User: The target is a DUF2267 domain-containing protein from Streptomycetaceae: MAGPQRKRGSPTVQWQQLIEQVRYSGRYATGEEAEDVLRAVLTVLGSHVSGDERCELARLLPVEAATILTAQIPLTEPLTAPGFVDAVARHLPPCTGPEARWATSTVLCLIAQLAGEDLSLRMLSELPRGYALLFGRAELTAAA

The starting design is a 63-residue minibinder: SMREIREADEKYLAVVDEIWDLLENDPIPSKAVSARIKELLAEFETLFKKLQSHNVFSLNGNQ

In silico complex, binder last:
Amino acid sequence: MAGPQRKRGSPTVQWQQLIEQVRYSGRYATGEEAEDVLRAVLTVLGSHVSGDERCELARLLPVEAATILTAQIPLTEPLTAPGFVDAVARHLPPCTGPEARWATSTVLCLIAQLAGEDLSLRMLSELPRGYALLFGRAELTAAA
Amino acid sequence: SMREIREADEKYLAVVDEIWDLLENDPIPSKAVSARIKELLAEFETLFKKLQSHNVFSLNGNQ
């Protein structure tokens, strides 16, 4: 039995592997659909993460993802969780609200797993109530 | 099975919608609304774990 020697999904994840993980875990038909979803969510996420957390997240992601994330200007006031999903939908080809929520959870859950628990909780601590659901956590805030 | 996953998908989306609706309508929720949210969070956790057991919303390739 081998103990954990290093995390999978650390900085060595390549862009095409990340696209395929989005495709598979989100049940998209093509890599092109998955890439569209990934880019849309990273764009909206980039306007919601700032400071040390943004830099730390960017270092854990492939350069293509980090470039999208760091190109965004952080919002002074973050969107509500439903507002985040609406913003993602505006970056995608026409889709329903449920489809945009699914896309958002697909990417944010993968991002949370790549980022690890500590970074994920720090990001959530600066977001409005309800975002934890998009990251796959059954709580309203990062703190109990 | 695909039937089980599809059912979890529908319930998952509905549970998230209801939680968000309750939060939007009550920034400082009453005791009853808070209790309802706690019930929904428990249901969310069950549904999310079921989805993850079928590799939905999960990092793939480590099994």

How does it sit on the target?

Expert: It uses two helices and a trailing loop. On the first helix, binder Trp20 lies against target Ala81, Pro82, Val85, Arg101 and Leu134. On the second, binder Leu41 and Phe44 cover target Leu133 and the loop from Gly136 to Leu140. In the trailing loop, binder Phe57 and Leu59 rest along the target's helical stretch from Trp102 to Leu114. These structures and every shift in binding are predictions, not measurements. Each mutant is compared with the reference, the best design so far.

User: What happens with binder valine 56 to tryptophan plus asparagine 62 to glutamate?

Expert: Both are in the trailing loop, where Val56 touches target Trp102 and Asn62 has no lasting partner. Predicted affinity falls. The tryptophan meets target Arg27 instead, the glutamate stays free, and binder Leu59 loses its backbone hydrogen bond to target Gln113. The bulky ring may displace the loop, though neither mutation is tested alone.

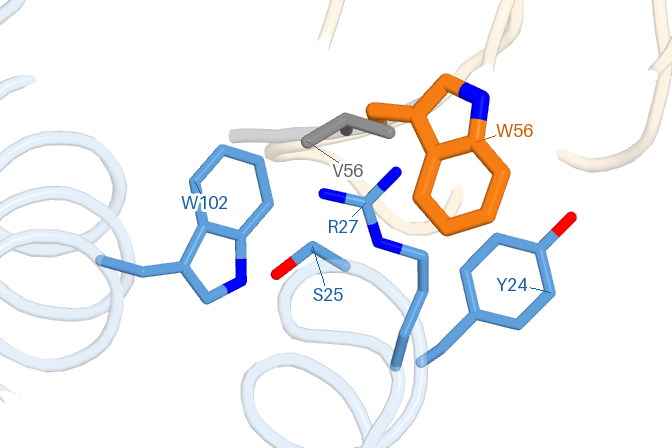
Valine 56 to tryptophan, with the old side chain gray, the new one orange, and target residues including Arg27 and Trp102 blue. Dashes in these pictures mark polar contacts in a single prediction; a bond that most other predictions lack is treated as absent in the text.

User: And valine 56 to isoleucine with asparagine 60 to aspartate?

Expert: Binder Val56 rests on target Trp102, while Asn60, in the same loop, grazes target Gln21. Predicted affinity is essentially unchanged. The isoleucine keeps target Trp102 and adds Arg27 without evident benefit, and the aspartate finds no regular partner.

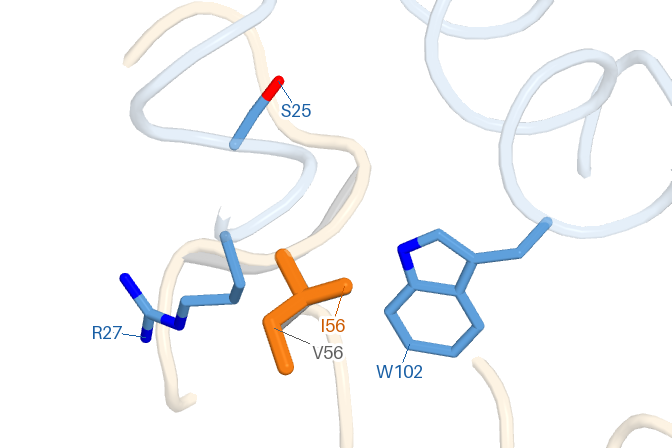
Valine 56 to isoleucine beside target Ser25, Arg27 and Trp102.

User: What about phenylalanine 44 to glutamine?

Expert: This second-helix ring spans target Leu133, Gly136, Arg137 and Ala138. The mutant ranks lower. Glutamine retains only Leu133 and Ala138 of that patch, and hydrogen bonds rearrange elsewhere. A flexible polar side chain probably covers the surface less well than a flat, nonpolar ring.

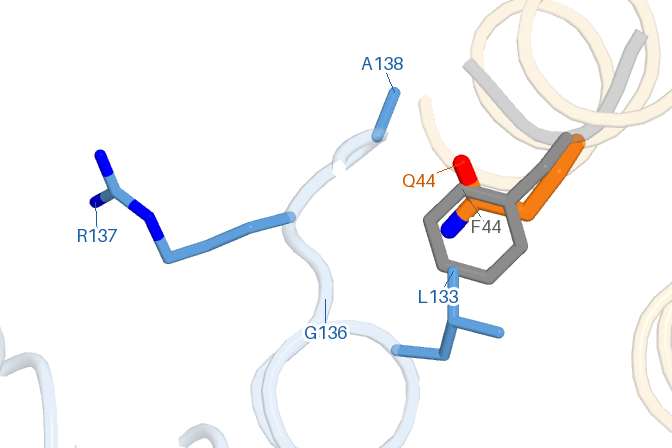
Phenylalanine 44 to glutamine against target Leu133 and Gly136 to Ala138.

User: How does leucine 41 to glutamine fare with phenylalanine 57 to isoleucine?

Expert: Binder Leu41 lies on target Ala138, Glu139 and Leu140. Binder Phe57 contacts target Trp102, Ser105, Thr106 and Cys109, while its backbone hydrogen-bonds to Ser25 and Gln113. Predicted affinity falls sharply. The glutamine keeps only target Ala138, bonding to its backbone, and the isoleucine has no stable contact. Weakening two patches together likely explains the size of the drop.

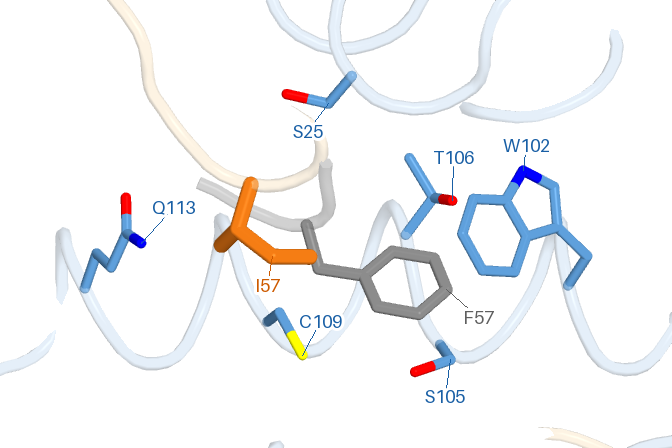
Phenylalanine 57 to isoleucine, with target Trp102, Ser105, Thr106 and Cys109.

User: What does isoleucine 19 to leucine do?

Expert: Binder Ile19, on the first helix, touches target Leu133. The mutant ranks about level with the reference. Leucine makes the same contact, so these similarly sized hydrophobic residues seem interchangeable here.

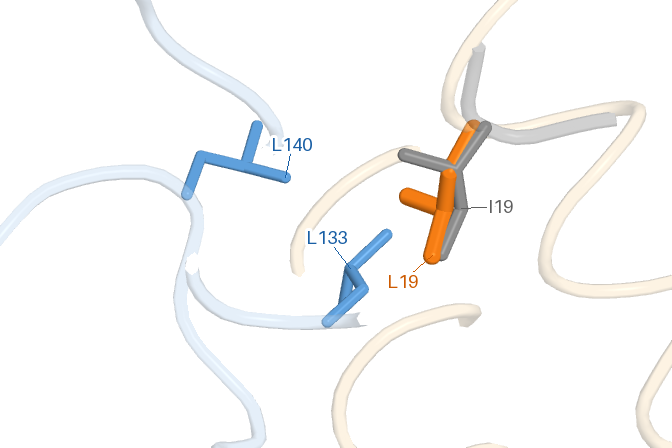
Isoleucine 19 to leucine near target Leu133 and Leu140.

User: And phenylalanine 57 to serine?

Expert: The ring sits on target Trp102, Ser105, Thr106 and Cys109. Replacing it is computed to be unfavorable. Serine holds nothing steadily, and binder Leu59 leaves target Gln21 and Leu110 for Tyr24. This suggests that the ring anchors the surrounding loop, which neither serine nor isoleucine manages.

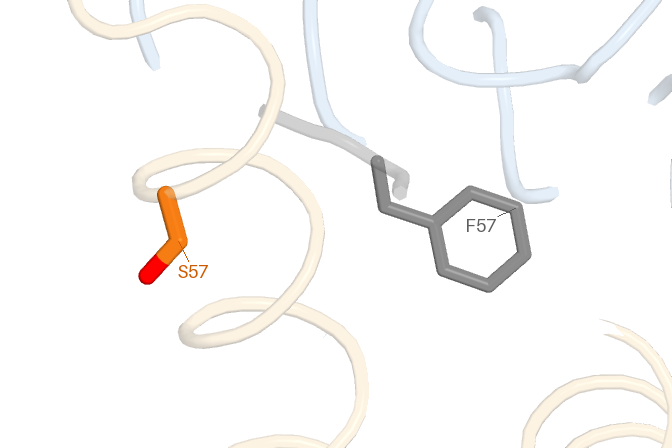
Phenylalanine 57 to serine, with the old binder overlaid on the new pose and no target residue near enough to draw.

User: What about phenylalanine 44 to histidine?

Expert: Phenylalanine bridges target Leu133 and Gly136 through Ala138. Predicted affinity decreases. Histidine holds target Leu133 and Gly136 but misses Arg137 and Ala138. Although aromatic, it is probably too small or too polar to substitute.

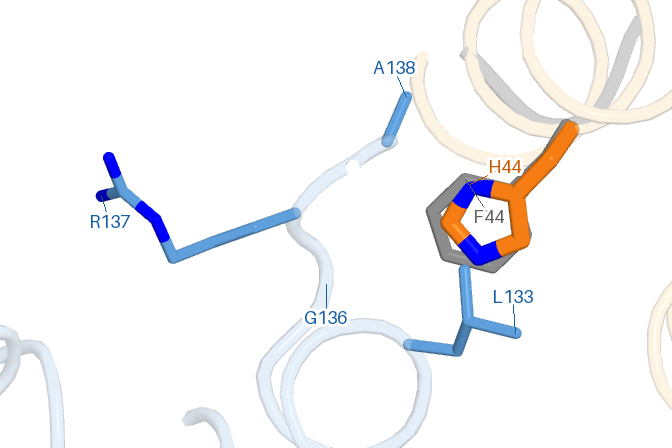
Phenylalanine 44 to histidine beside target Leu133 and Gly136 to Ala138.

User: How about asparagine 60 to tryptophan?

Expert: The asparagine only brushes target Gln21. The mutation is computed to be roughly neutral. Tryptophan makes equally faint contact, although binder Asn55 gains a hydrogen bond to target Tyr24. The added bulk apparently finds little to cover.

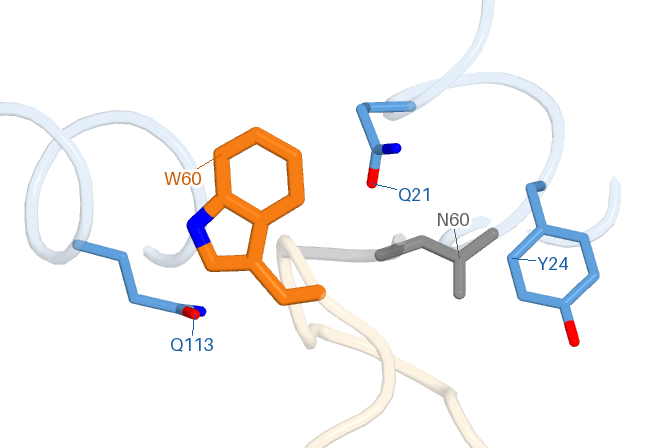
Asparagine 60 to tryptophan near target Gln21, Tyr24 and Gln113.

User: And phenylalanine 44 to leucine?

Expert: The original ring covers target Leu133, Gly136, Arg137 and Ala138. This mutant ranks lower. Leucine reaches only Leu133 and Ala138 there, while binder Phe48 shifts from target Cys109 to Arg137 and Ala138. Hydrophobicity alone seems insufficient without the ring's breadth.

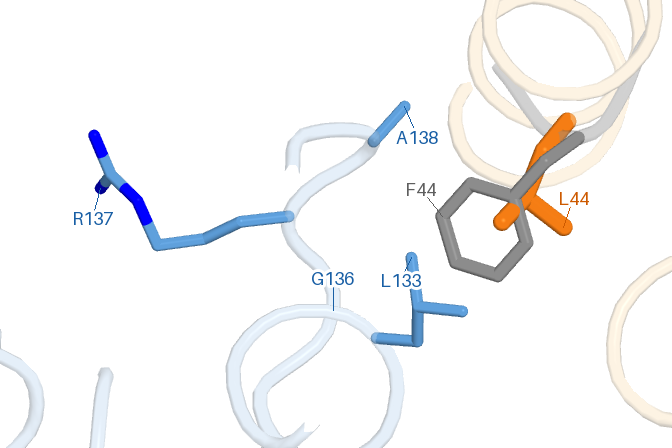
Phenylalanine 44 to leucine against target Leu133 and Gly136 to Ala138.

User: What does asparagine 60 to aspartate do alone?

Expert: The asparagine has just its glancing contact with target Gln21. Predicted affinity stays about the same. Aspartate makes no persistent contact, consistent with a side chain that contributes little.

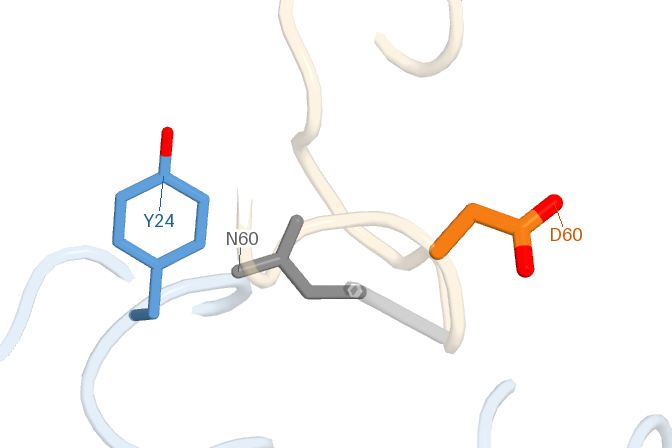
Asparagine 60 to aspartate near target Tyr24.

User: What about aspartate 26 to histidine with asparagine 55 to glycine?

Expert: Binder Asp26, in the loop between the helices, has no regular partner, while Asn55 leans on target Tyr24. Predicted affinity rises, and this mutant becomes the reference. The histidine stays free, and the glycine only skims target Tyr24 and Ser25, so contacts do not explain the gain. Glycine might ease a backbone turn, but neither mutation can be credited separately.

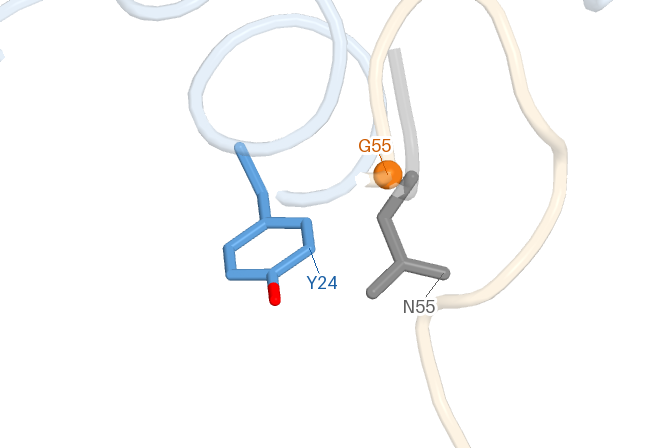
Asparagine 55 to glycine beside target Tyr24.

User: And phenylalanine 44 to valine with glutamine 52 to serine?

Expert: On the binder's second helix, Phe44 covers target Leu133 and Gly136 through Ala138, and Gln52 grazes target Gln113. The pair is computed to be unfavorable. Valine keeps only target Ala138, and serine has no lasting contact. Lost ring packing is the likely cause, given the single mutations at position 44.

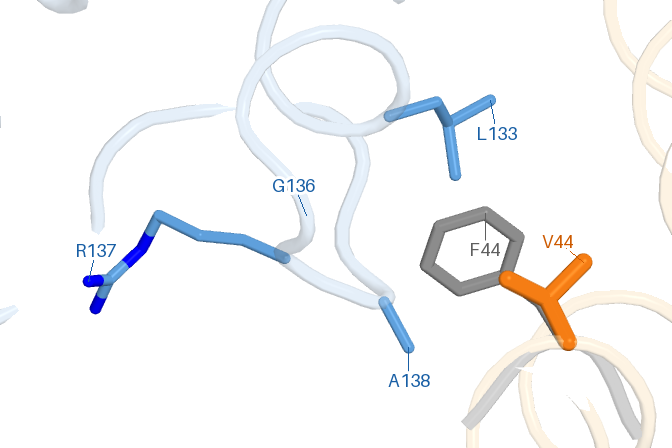
Phenylalanine 44 to valine, with target Leu133 and Gly136 to Ala138.

User: What happens with serine 58 to threonine?

Expert: This loop serine lightly touches target Ser25, Leu110 and Gln113. Predicted affinity increases, and the mutation joins the reference. Threonine hydrogen-bonds to target Gln113. Both residues carry a hydroxyl, so the added methyl group may help hold it in a bonding orientation.

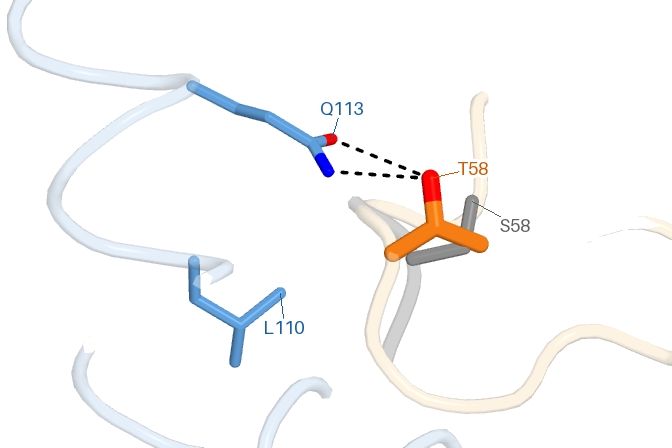
Serine 58 to threonine beside target Leu110 and Gln113.

User: How does phenylalanine 48 to methionine fare?

Expert: This second-helix ring contacts target Cys109 and Gly136. The ranking hardly moves, so the reference stands. Methionine keeps target Gly136 only, and binder Phe57 loses its backbone bond to target Gln113. A ring appears less necessary here than at position 44.

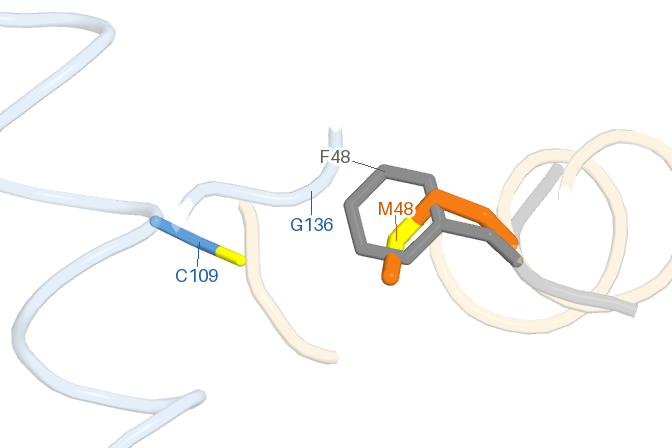
Phenylalanine 48 to methionine near target Cys109 and Gly136.

User: And tyrosine 12 to leucine?

Expert: In the current reference, this first-helix tyrosine only brushes target Ser105 and Leu133. The mutant ranks higher and becomes the reference. Leucine itself just grazes target Arg101, but binder Ile5 now meets target Trp102 and binder Val16 meets target Leu133, while binder Trp20 leaves target Val85. A smaller side chain may let the helix settle more snugly.

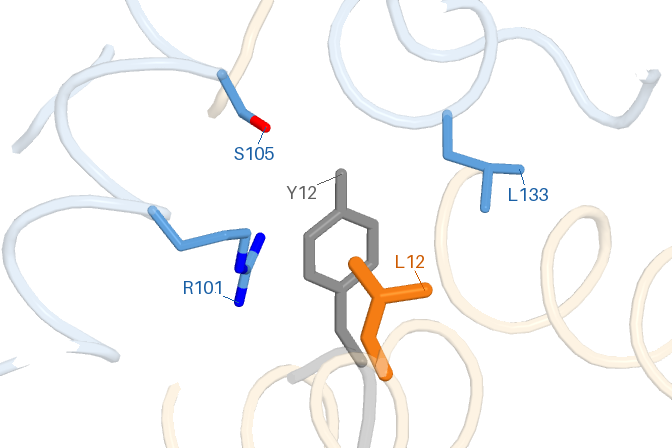
Tyrosine 12 to leucine, with target Arg101, Ser105 and Leu133.

User: What about aspartate 9 to glutamine with phenylalanine 44 to glutamine?

Expert: Binder Asp9, on the first helix, forms a salt bridge with target Arg101 and touches Trp102. Binder Phe44 spans target Leu133 and Gly136 through Ala138. Predicted affinity decreases steeply. Binder Gln9 keeps target Trp102 without the salt bridge, and Gln44 misses target Gly136 and Arg137. Losing the charge pair probably compounds the poorer packing.

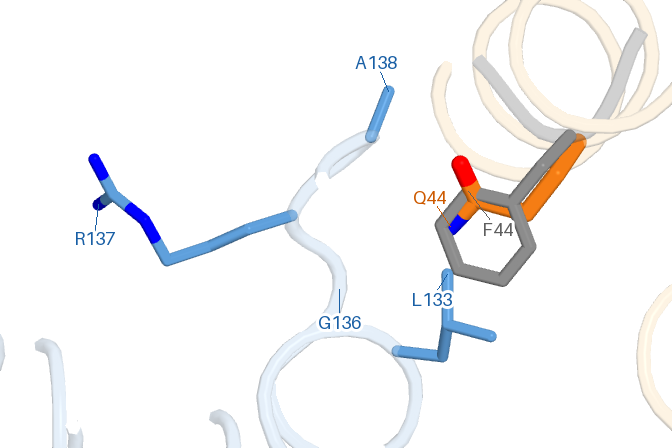
Phenylalanine 44 to glutamine beside target Leu133 and Gly136 to Ala138.

User: And leucine 12 to tryptophan with leucine 59 to tyrosine?

Expert: Binder Leu12 skims target Arg101, while Leu59 nestles among target Gln21, Leu110, Gln113 and Leu114. The combination ranks lower. Tryptophan reaches target Ser105, but binder Ile5 and Val16 lose their recent contacts. Tyrosine keeps leucine's neighbors, yet the hydrogen bonds from binder positions 58 and 59 to target Gln113 disappear. Either larger ring could be crowding the interface.

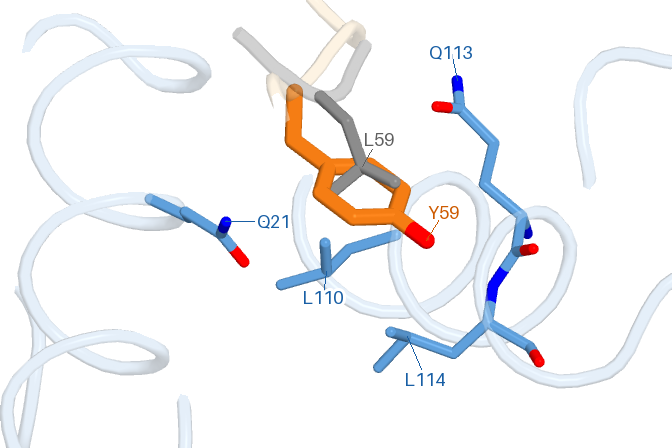
Leucine 59 to tyrosine among target Gln21, Leu110, Gln113 and Leu114.

User: How about isoleucine 19 to tryptophan with leucine 41 to tyrosine?

Expert: Binder Ile19 touches target Leu133, and Leu41 covers target Ala138 through Leu140. Predicted affinity falls. Tryptophan adds target Gly130, tyrosine trades target Glu139 and Leu140 for Leu133 and Thr141, and binder Leu23 also loses target Leu140. The added bulk may spoil packing around that target leucine.

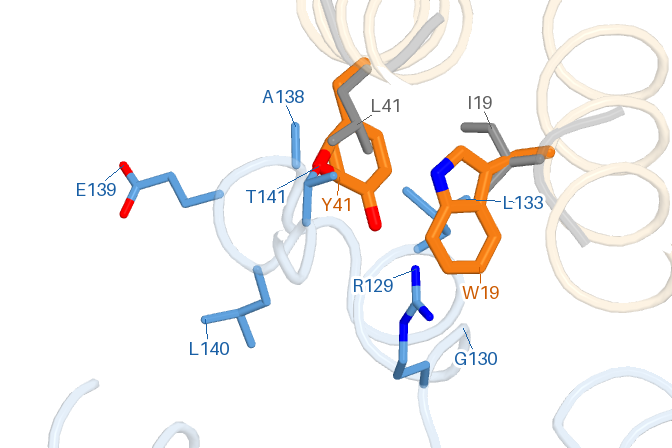
Leucine 41 to tyrosine and isoleucine 19 to tryptophan, with target Gly130, Leu133 and Ala138 to Thr141.

User: What does tryptophan 20 to methionine do?

Expert: The tryptophan lies against target Ala81, Pro82 and Leu134 and hydrogen-bonds to the Gly130 backbone. The mutation is computed to be strongly unfavorable. Methionine touches only target Pro82 and Gly130, and binder Thr58 loses its bond to target Gln113. The site likely needs the indole's broad face and NH donor, both absent from methionine.

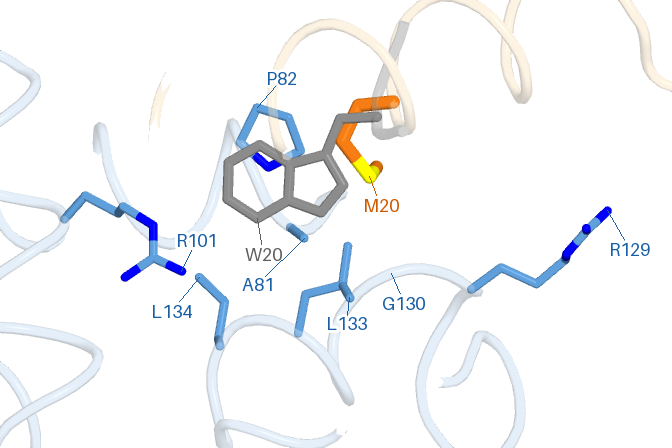
Tryptophan 20 to methionine among target Ala81, Pro82, Gly130 and Leu134.

User: Which design ranks highest overall?

Expert: It combines aspartate 26 to histidine, asparagine 55 to glycine, serine 58 to threonine and tyrosine 12 to leucine. It ranks far above the start, with a confidently predicted interface.

Its sequence is: SMREIREADEKLLAVVDEIWDLLENHPIPSKAVSARIKELLAEFETLFKKLQSHGVFTLNGNQ

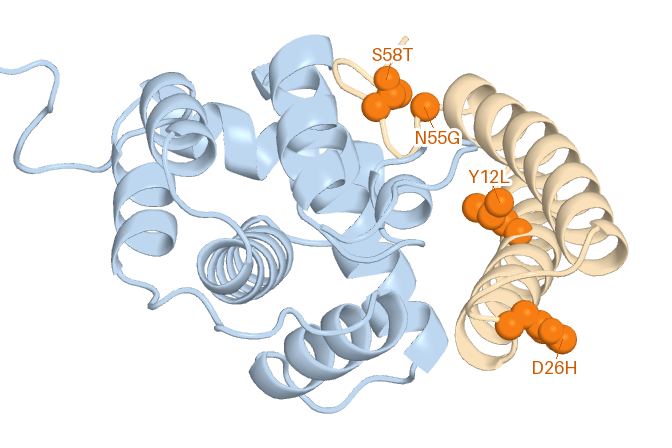
The final complex, with the target pale blue, the binder pale orange, and side chains that differ from the start as orange spheres.

User: What does this target want from a binder?

Expert: The predictions favor three aromatic anchors on the binder: tryptophan at 20, bonded to the target's Gly130 backbone; phenylalanine at 44, across target Leu133 and the following loop; and phenylalanine at 57, against the helix bearing target Trp102 and Cys109. They also favor threonine at 58 for bonding to target Gln113, and leucine over tyrosine at 12. Less directly, paired mutations support aspartate at 9 opposite target Arg101, leucines at 41 and 59, and glycine at 55 together with histidine at 26.

Binder positions 19 and 48 tolerate conservative hydrophobic swaps, and 60 accepts quite different side chains. The predictions argue against making the anchors smaller or more polar and, on the evidence of paired mutations, against large rings at 12, 19, 41, 56 and 59.